Client: My target is the carrier domain of norsolorinic acid synthase stcA from Emericella nidulans: DELFRNVLRIVSEESGVALDELSAETVFADIGIDSLSSMVITSRFREDLGMSLDSSFNLFEEVPTVARLQEFFGTTS

My starting nanobody is: QLQLVESGGGLVQAGGSMRLSCAASLNVEFLNVGWHRQAPGKQRELVAKIVISNTDYADSVKGRFTISRDNTKNTVYLQMNSLKVEDTAVYYCAARNMVTRQEYWGQGTQVTVSS

Predicted structure:
């Protein structure tokens, strides 16, 4: 809950898309998240949220929508 | 609590094949699930891992072993082909929560490869 709010805040800040414009159906590629911004976002997840993600793991290719990202954090939290 | 139960081990001739199963009590799609093995007198080593669709393998098993997951059965598989005597070990299924770092381990299943 609070964790996922912080996750979406980071996505919002790095994509430039307002938090209230992110919906469950949002596809990250459609809002301009590319390989560079993906690396920045996942770096912030590691540093700010304490995530243990492999550097070779491309989270946003594996979970391409907000709904899938929410499932990821709901399952792992 | 997440529980993991391995099955499918046993005795097999060199060159043969075997499939191990790791039955999970909960969905493990978003966990880092791996197979580890420990041969007598050796340290436990990672053999293969899967998270979502990302897979990785130890060099010693690349091209011979395949990890996969069936989310409808909450089960992770290790297909082992072209088995060698040096693959003899106890094989453990393990899952790691990628946010909390909590680890869950099965009790292991013995694989014995005879020449």
């Amino acid at each position: 809950d609070e964790l996922f709010r912080n996750v979406l805040r980071i996505v919002s800040e790095e994509s430039g898309v307002a938090l209230d414009e992110l919906s469950a159906e949002t596809v990250f590629a459609d809002i301009g998240i590319d390989s560079l911004s993906s690396m920045v976002i996942t770096s912030r997840f590691r540093e700010d949220l304490g995530m243990s993600l492999d550097s070779s793991f491309n989270l946003f290719e594996e979970v391409p929508t907000v709904a899938r990202l929410q499932e990821f954090f709901g399952t792992t939290s | 609590q997440l529980q993991l139960v391995e099955s499918g081990g046993g005795l097999v001739q060199a060159g043969g094949s075997m499939r191990l199963s790791c039955a999970a009590s909960l969905n493990v799609e978003f966990l880092n699930v791996g197979w580890h093995r420990q041969a007598p007198g050796k340290q436990r080593e990672l053999v293969a891992k899967i998270v979502i669709s990302n897979t990785d393998y130890a060099d010693s098993v690349k091209g011979r072993f395949t990890i996969s997951r069936d989310n409808t059965k909450n089960t992770v598989y290790l297909q082992m082909n072209s088995l060698k005597v040096e693959d003899t070990a106890v094989y453990y299924c393990a899952a790691r929560n990628m946010v909390t770092r909590q680890e869950y381990w099965g009790q292991g299943t013995q694989v014995t490869v005879s020449s």

How does it sit?

Consultant: Its CDR1 lies against the target's helical stretch from Arg68 to Thr76. CDR2 meets target Asp54, Phe57 and Glu62, while CDR3 follows the target's Gly50 to Leu53 loop and reaches Phe73 and Thr76. Numbering is sequential along each chain, not by an antibody scheme. All structures and effects here come from computational prediction, not measurement.

Client: In CDR1, Phe30 rests against target Arg68, Glu71, Phe72 and Thr75. True or false: F30H should bind about as well as this parent?

Consultant: False; it is predicted to bind worse, with no reliable pose. Histidine may be too polar for that helix face.

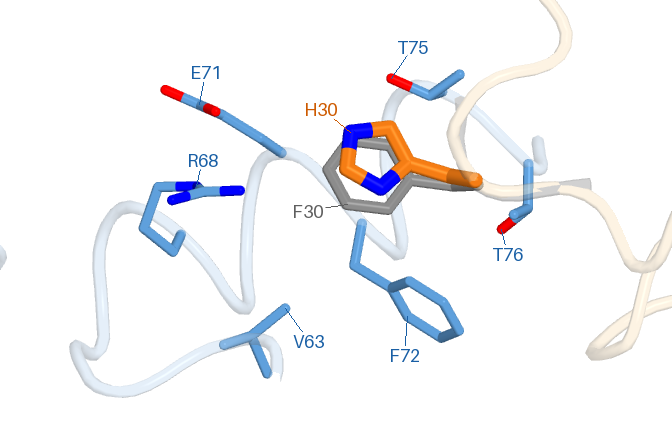
F30H near target Glu71 and Phe72, with the old side chain gray, the new one orange and target residues blue. In every panel, a dashed line is a polar contact in that particular model; the text goes by what most predictions agree on, which may be fewer bonds.

Client: In CDR3, Met98 touches target Leu53 and shares a backbone hydrogen bond with target Ser52. What should M98G do?

Consultant: It is expected to diminish binding. The pose is uncertain, but glycine presumably sacrifices side-chain packing and loosens the loop.

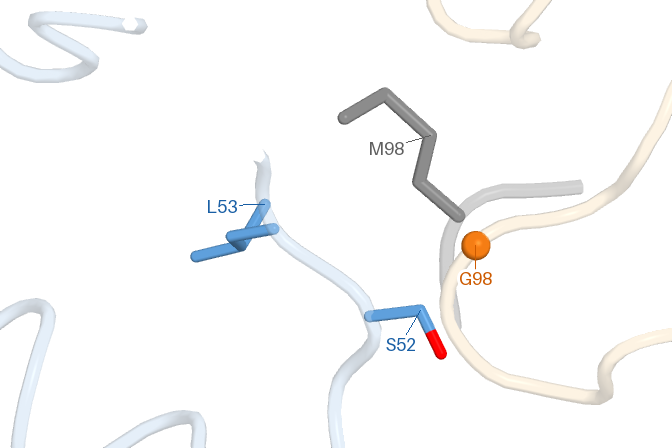
M98G beside target Ser52 and Leu53.

Client: F30P replaces the binder's ring against target Phe72. Keep or toss?

Consultant: Toss; predicted binding worsens, and no clear placement emerges. Proline probably covers less surface and constrains CDR1.

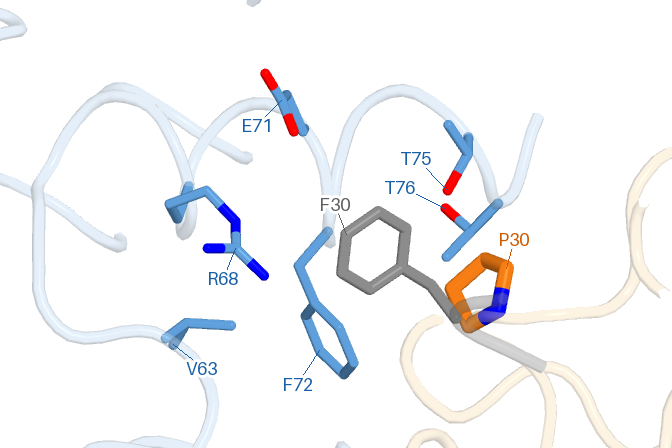
F30P near target Phe72 and Thr76.

Client: If I introduce F30I at that same helix contact, does binding go down?

Consultant: Yes, it is predicted to drop, leaving the pose unsettled. Isoleucine is hydrophobic too, so shape seems to matter.

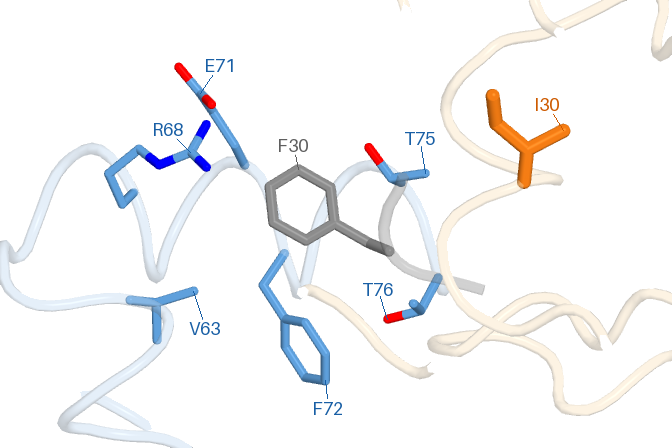
F30I, overlaid on the parent's pose, near target Glu71 and Phe72.

Client: Is binding gained or reduced with F30W there?

Consultant: Reduced, in the prediction, without dependable contacts. Tryptophan is aromatic but perhaps too bulky.

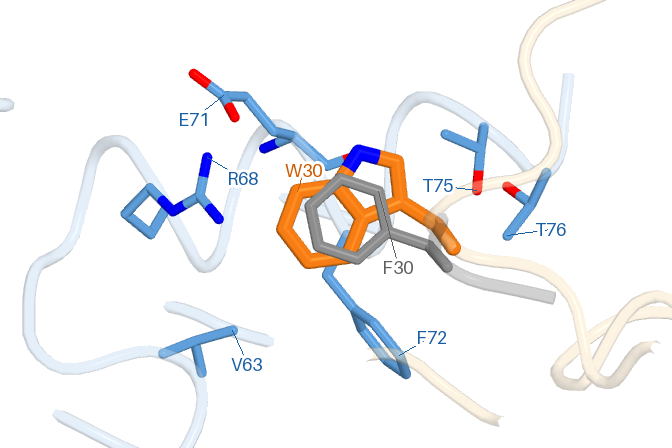
F30W near target Arg68 and Phe72.

Client: Glu29 in CDR1 forms a salt bridge with target Arg68. True or false: E29W matches the parent?

Consultant: False; modelled binding is worse. The candidate cannot be placed reliably, and losing the charge pair is a likely cause.

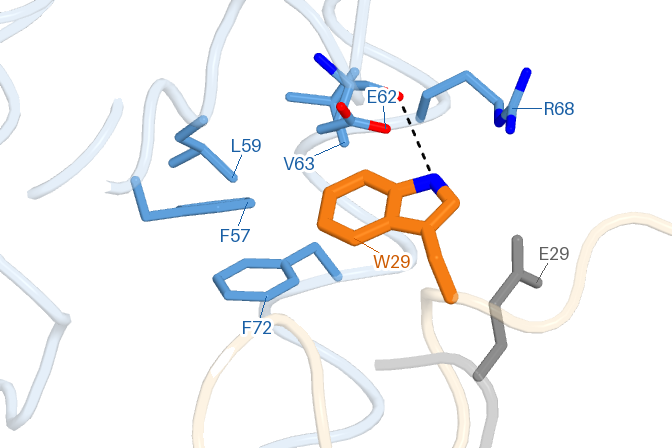
E29W near target Glu62 and Arg68.

Client: Ile52 in CDR2 touches target Glu62. What is the expected effect of I52F?

Consultant: It is expected to enhance binding, and this candidate becomes the parent. The ring reaches target Phe57, Leu59, Glu62, Val63 and Phe72, probably filling a largely hydrophobic patch. Binder Met98 gains contact with target Phe57, and binder Val99 with target Phe72, although binder Ser53 loses its backbone hydrogen bond to target Glu62.

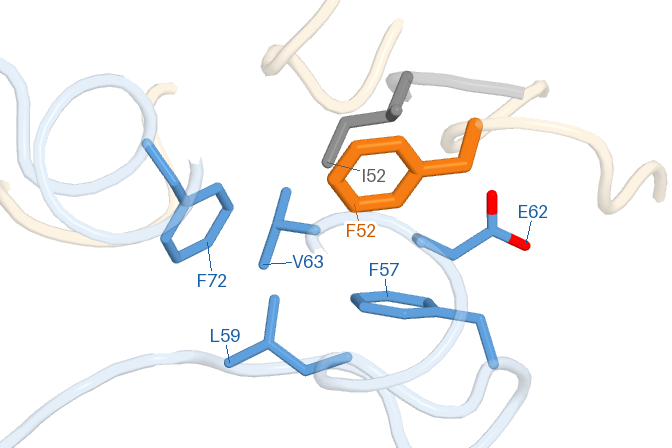
I52F among target Phe57, Leu59, Glu62, Val63 and Phe72.

Client: Binder Phe30 now touches target Arg68, Glu71 and Phe72. F30L: keep or toss?

Consultant: Toss; computed binding worsens. Leucine meets target Glu71, Phe72 and Thr75 but misses Arg68, suggesting that a flat ring fits better.

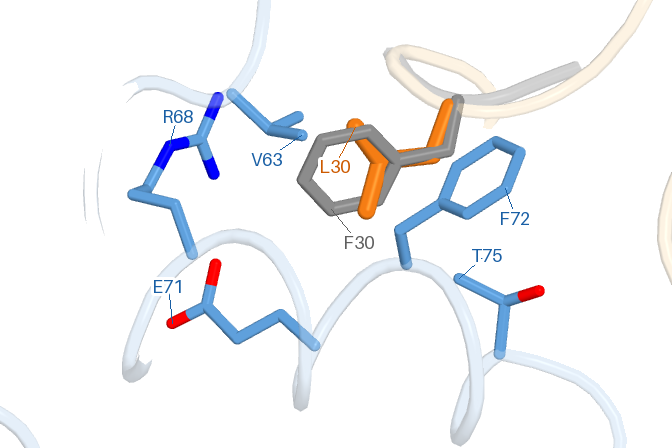
F30L near target Arg68, Phe72 and Thr75.

Client: If I change that same ring with F30Y, does binding go down?

Consultant: No, it is predicted to hold steady, and the parent keeps Phe30. Tyrosine contacts target Val63, Glu71, Phe72 and Thr75. Its six-membered ring probably preserves the fit, while a new hydrogen bond to Glu71 brings no evident gain.

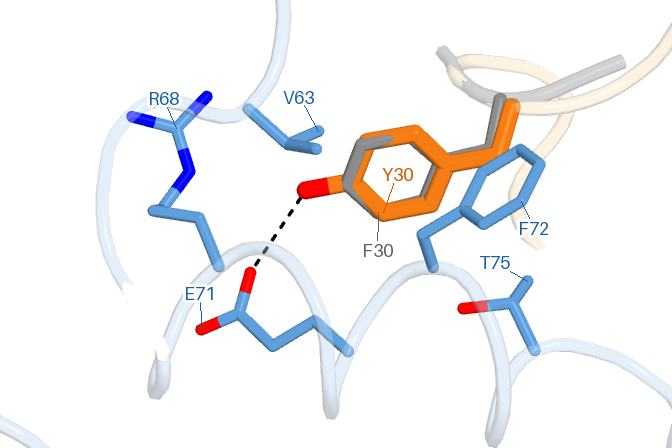
F30Y near target Val63, Glu71 and Phe72.

Client: Binder Phe52 occupies the patch around target Phe57 and Leu59. Is binding gained or reduced with F52H?

Consultant: Greatly reduced, by prediction, with no trustworthy pose. A smaller, polar ring probably suits those hydrophobic neighbours poorly.

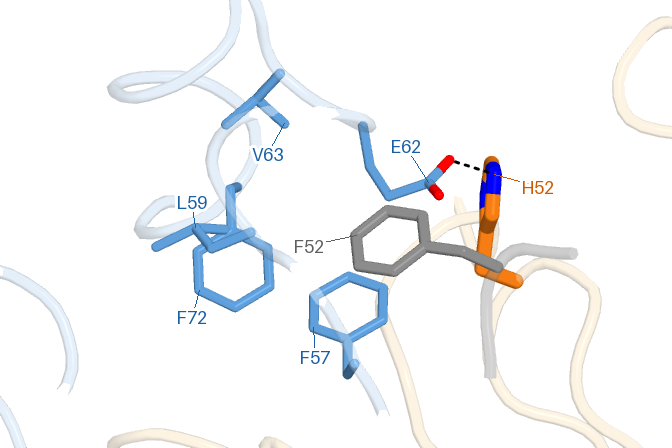
F52H near target Phe57, Leu59 and Phe72.

Client: True or false: F52L, in the same patch, binds about as well as the parent?

Consultant: False; it is predicted to bind worse. Leucine retains only target Phe57 and Glu62, and binder Met98 and Val99 lose their added contacts. Like isoleucine, it apparently lacks the reach.

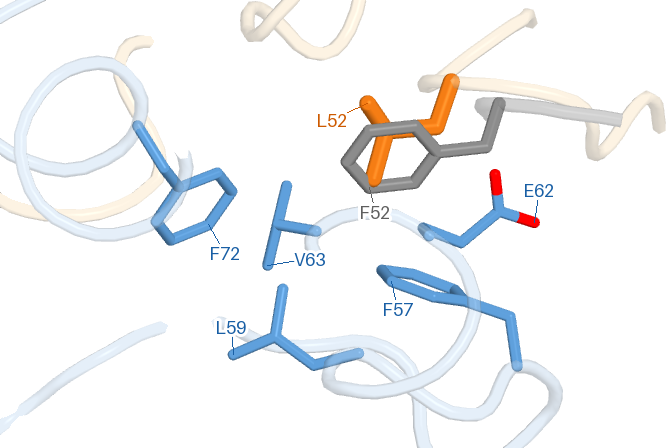
F52L near target Phe57 and Glu62.

Client: Ser53 in CDR2 now just grazes target Glu62. What should I expect from S53H?

Consultant: Enhanced binding is expected, so it joins I52F in the parent. Histidine hydrogen-bonds to Glu62, perhaps because it spans the gap more readily than serine.

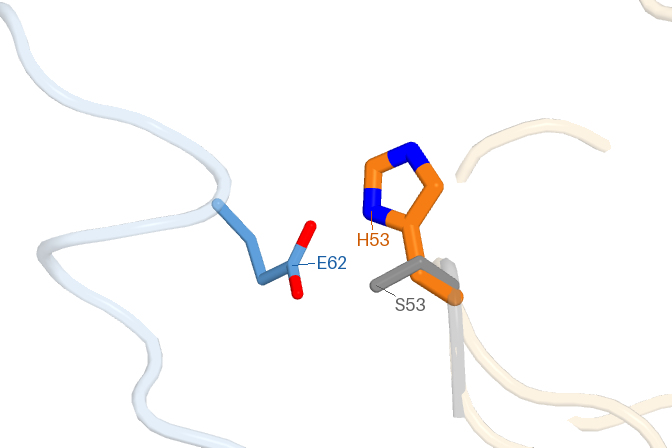
S53H beside target Glu62.

Client: Val99 in CDR3 nestles against target Phe72 and Phe73. V99A: keep or toss?

Consultant: Toss; predicted binding worsens sharply, and the placement becomes doubtful. Alanine is probably too small to cover those rings.

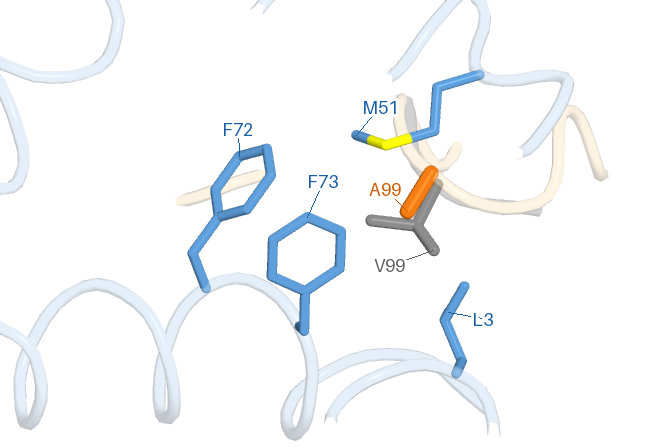
V99A near target Leu3, Met51, Phe72 and Phe73.

Client: Val51 in CDR2 leans on target Phe57. With V51E, does binding go down?

Consultant: Yes, modelled binding drops. Glutamate still touches Phe57 but sits near target Asp54, where the like charges probably repel.

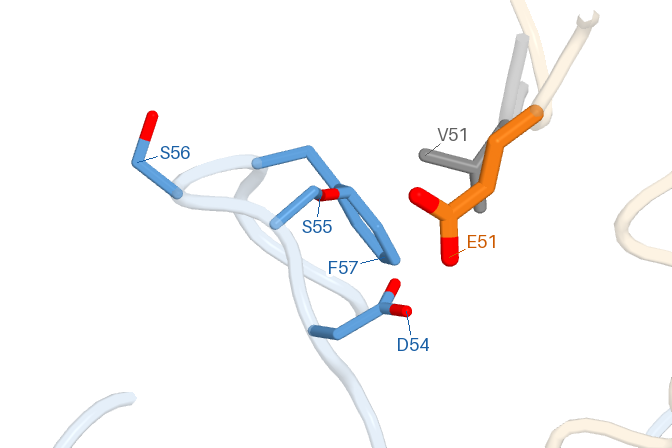
V51E near target Asp54 and Phe57.

Client: Binder Phe52 still contacts target Phe57, Leu59, Glu62, Val63 and Phe72. Is binding gained or reduced with F52E?

Consultant: A large reduction is predicted, with no credible pose. Burying an acid among hydrophobic residues, beside target Glu62, is likely costly.

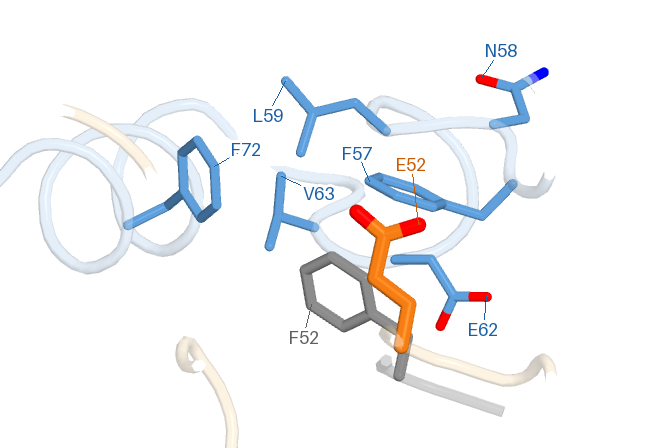
F52E, overlaid on the parent's pose, near target Phe57 and Glu62.

Client: Binder Met98 now touches target Leu53, Phe57 and Phe72, keeping its backbone bond to target Ser52. True or false: M98N leaves binding about equal?

Consultant: False; predicted binding is far worse, and the contacts are unresolved. Asparagine could offer the same backbone bond, so the long, nonpolar side chain seems important.

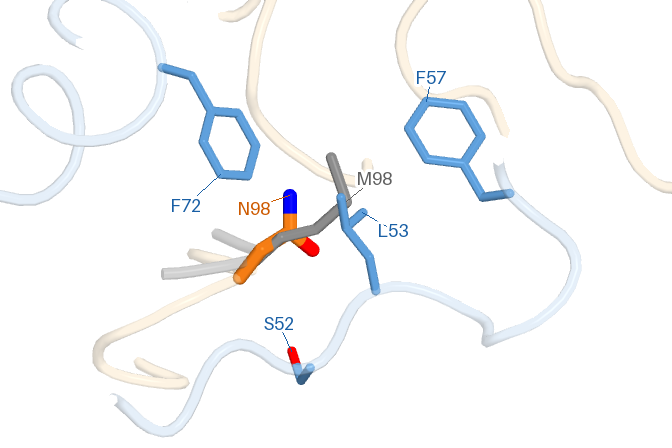
M98N near target Ser52, Leu53, Phe57 and Phe72.

Client: Binder Glu29 still pairs with target Arg68. What is the expected effect of E29R?

Consultant: It is expected to diminish binding greatly. No firm pose emerges, but replacing attraction with repulsion is a plausible explanation.

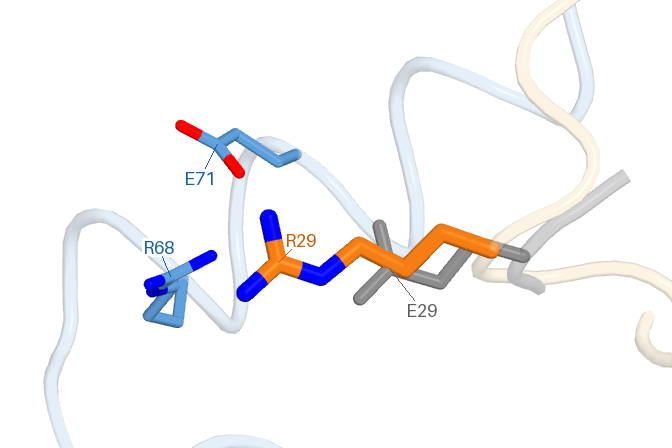
E29R near target Arg68 and Glu71.

Client: In this parent, Phe30 touches target Val63, Arg68, Glu71 and Phe72. F30P here: keep or toss?

Consultant: Toss; computed binding is far worse. Proline touches target Phe72 and Thr76, and binder Glu29 loses its salt bridge, suggesting that CDR1 shifts. New packing by binder His53 against target Glu62, and binder Asn54 against target Phe57, does not compensate.

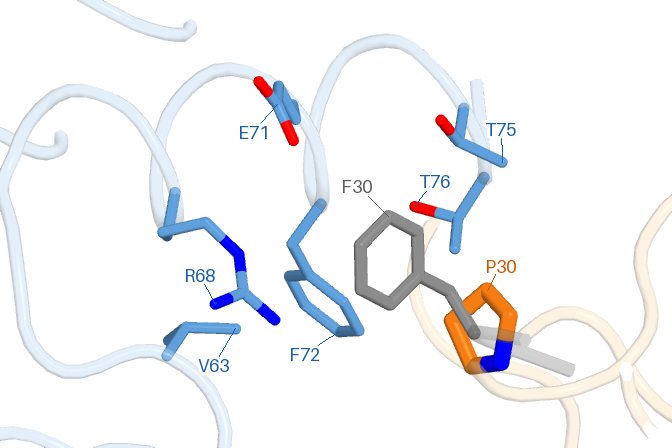
F30P near target Arg68, Phe72 and Thr76.

Client: Arg101 in CDR3 lies against target Ser52. Is binding gained or reduced with R101N?

Consultant: Gained, in the prediction, and the mutation is kept. Asparagine hydrogen-bonds to the target backbone at Gly50 and Ser52, and to the Ser52 side chain. Binder Arg96 also gains a hydrogen bond to that serine's backbone, and binder Thr100 meets target Thr76. The short amide probably lets CDR3 settle closer to this loop.

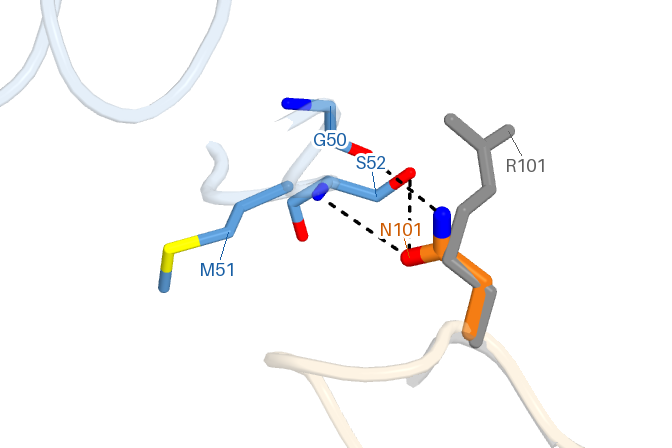
R101N beside target Gly50, Met51 and Ser52.

Client: Which candidate ranks best overall?

Consultant: The one combining I52F, S53H and R101N: QLQLVESGGGLVQAGGSMRLSCAASLNVEFLNVGWHRQAPGKQRELVAKIVFHNTDYADSVKGRFTISRDNTKNTVYLQMNSLKVEDTAVYYCAARNMVTNQEYWGQGTQVTVSS

It is predicted to bind far better than the start, with moderate confidence in the modelled interface.

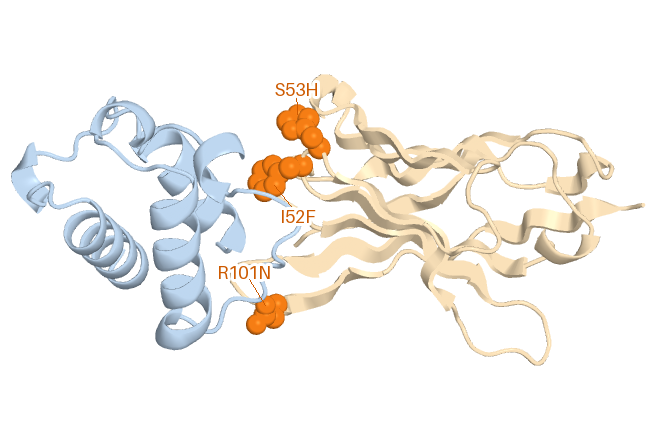
The final complex, with the target pale blue, the binder pale orange and side chains changed from the start as orange spheres.

Client: What does this target want from a binder?

Consultant: The predictions favor a well-fitted hydrophobic centre around target Phe57 and Phe72. On the binder, that means phenylalanine at 52, phenylalanine or tyrosine at 30, and the nonpolar bulk of Met98 and Val99.

Around it, they favor matched polar partners: binder Glu29 for target Arg68, binder His53 for target Glu62, and binder Asn101 for the target's Gly50 to Ser52 loop. Binder Lys49 also pairs with target Asp54, though no mutation tests its contribution.

They disfavor smaller or more polar replacements at binder positions 52, 98 and 99, losing the acid at 29, and adding one at 51. At 30, they disfavor histidine, proline, branched aliphatic side chains and the larger tryptophan.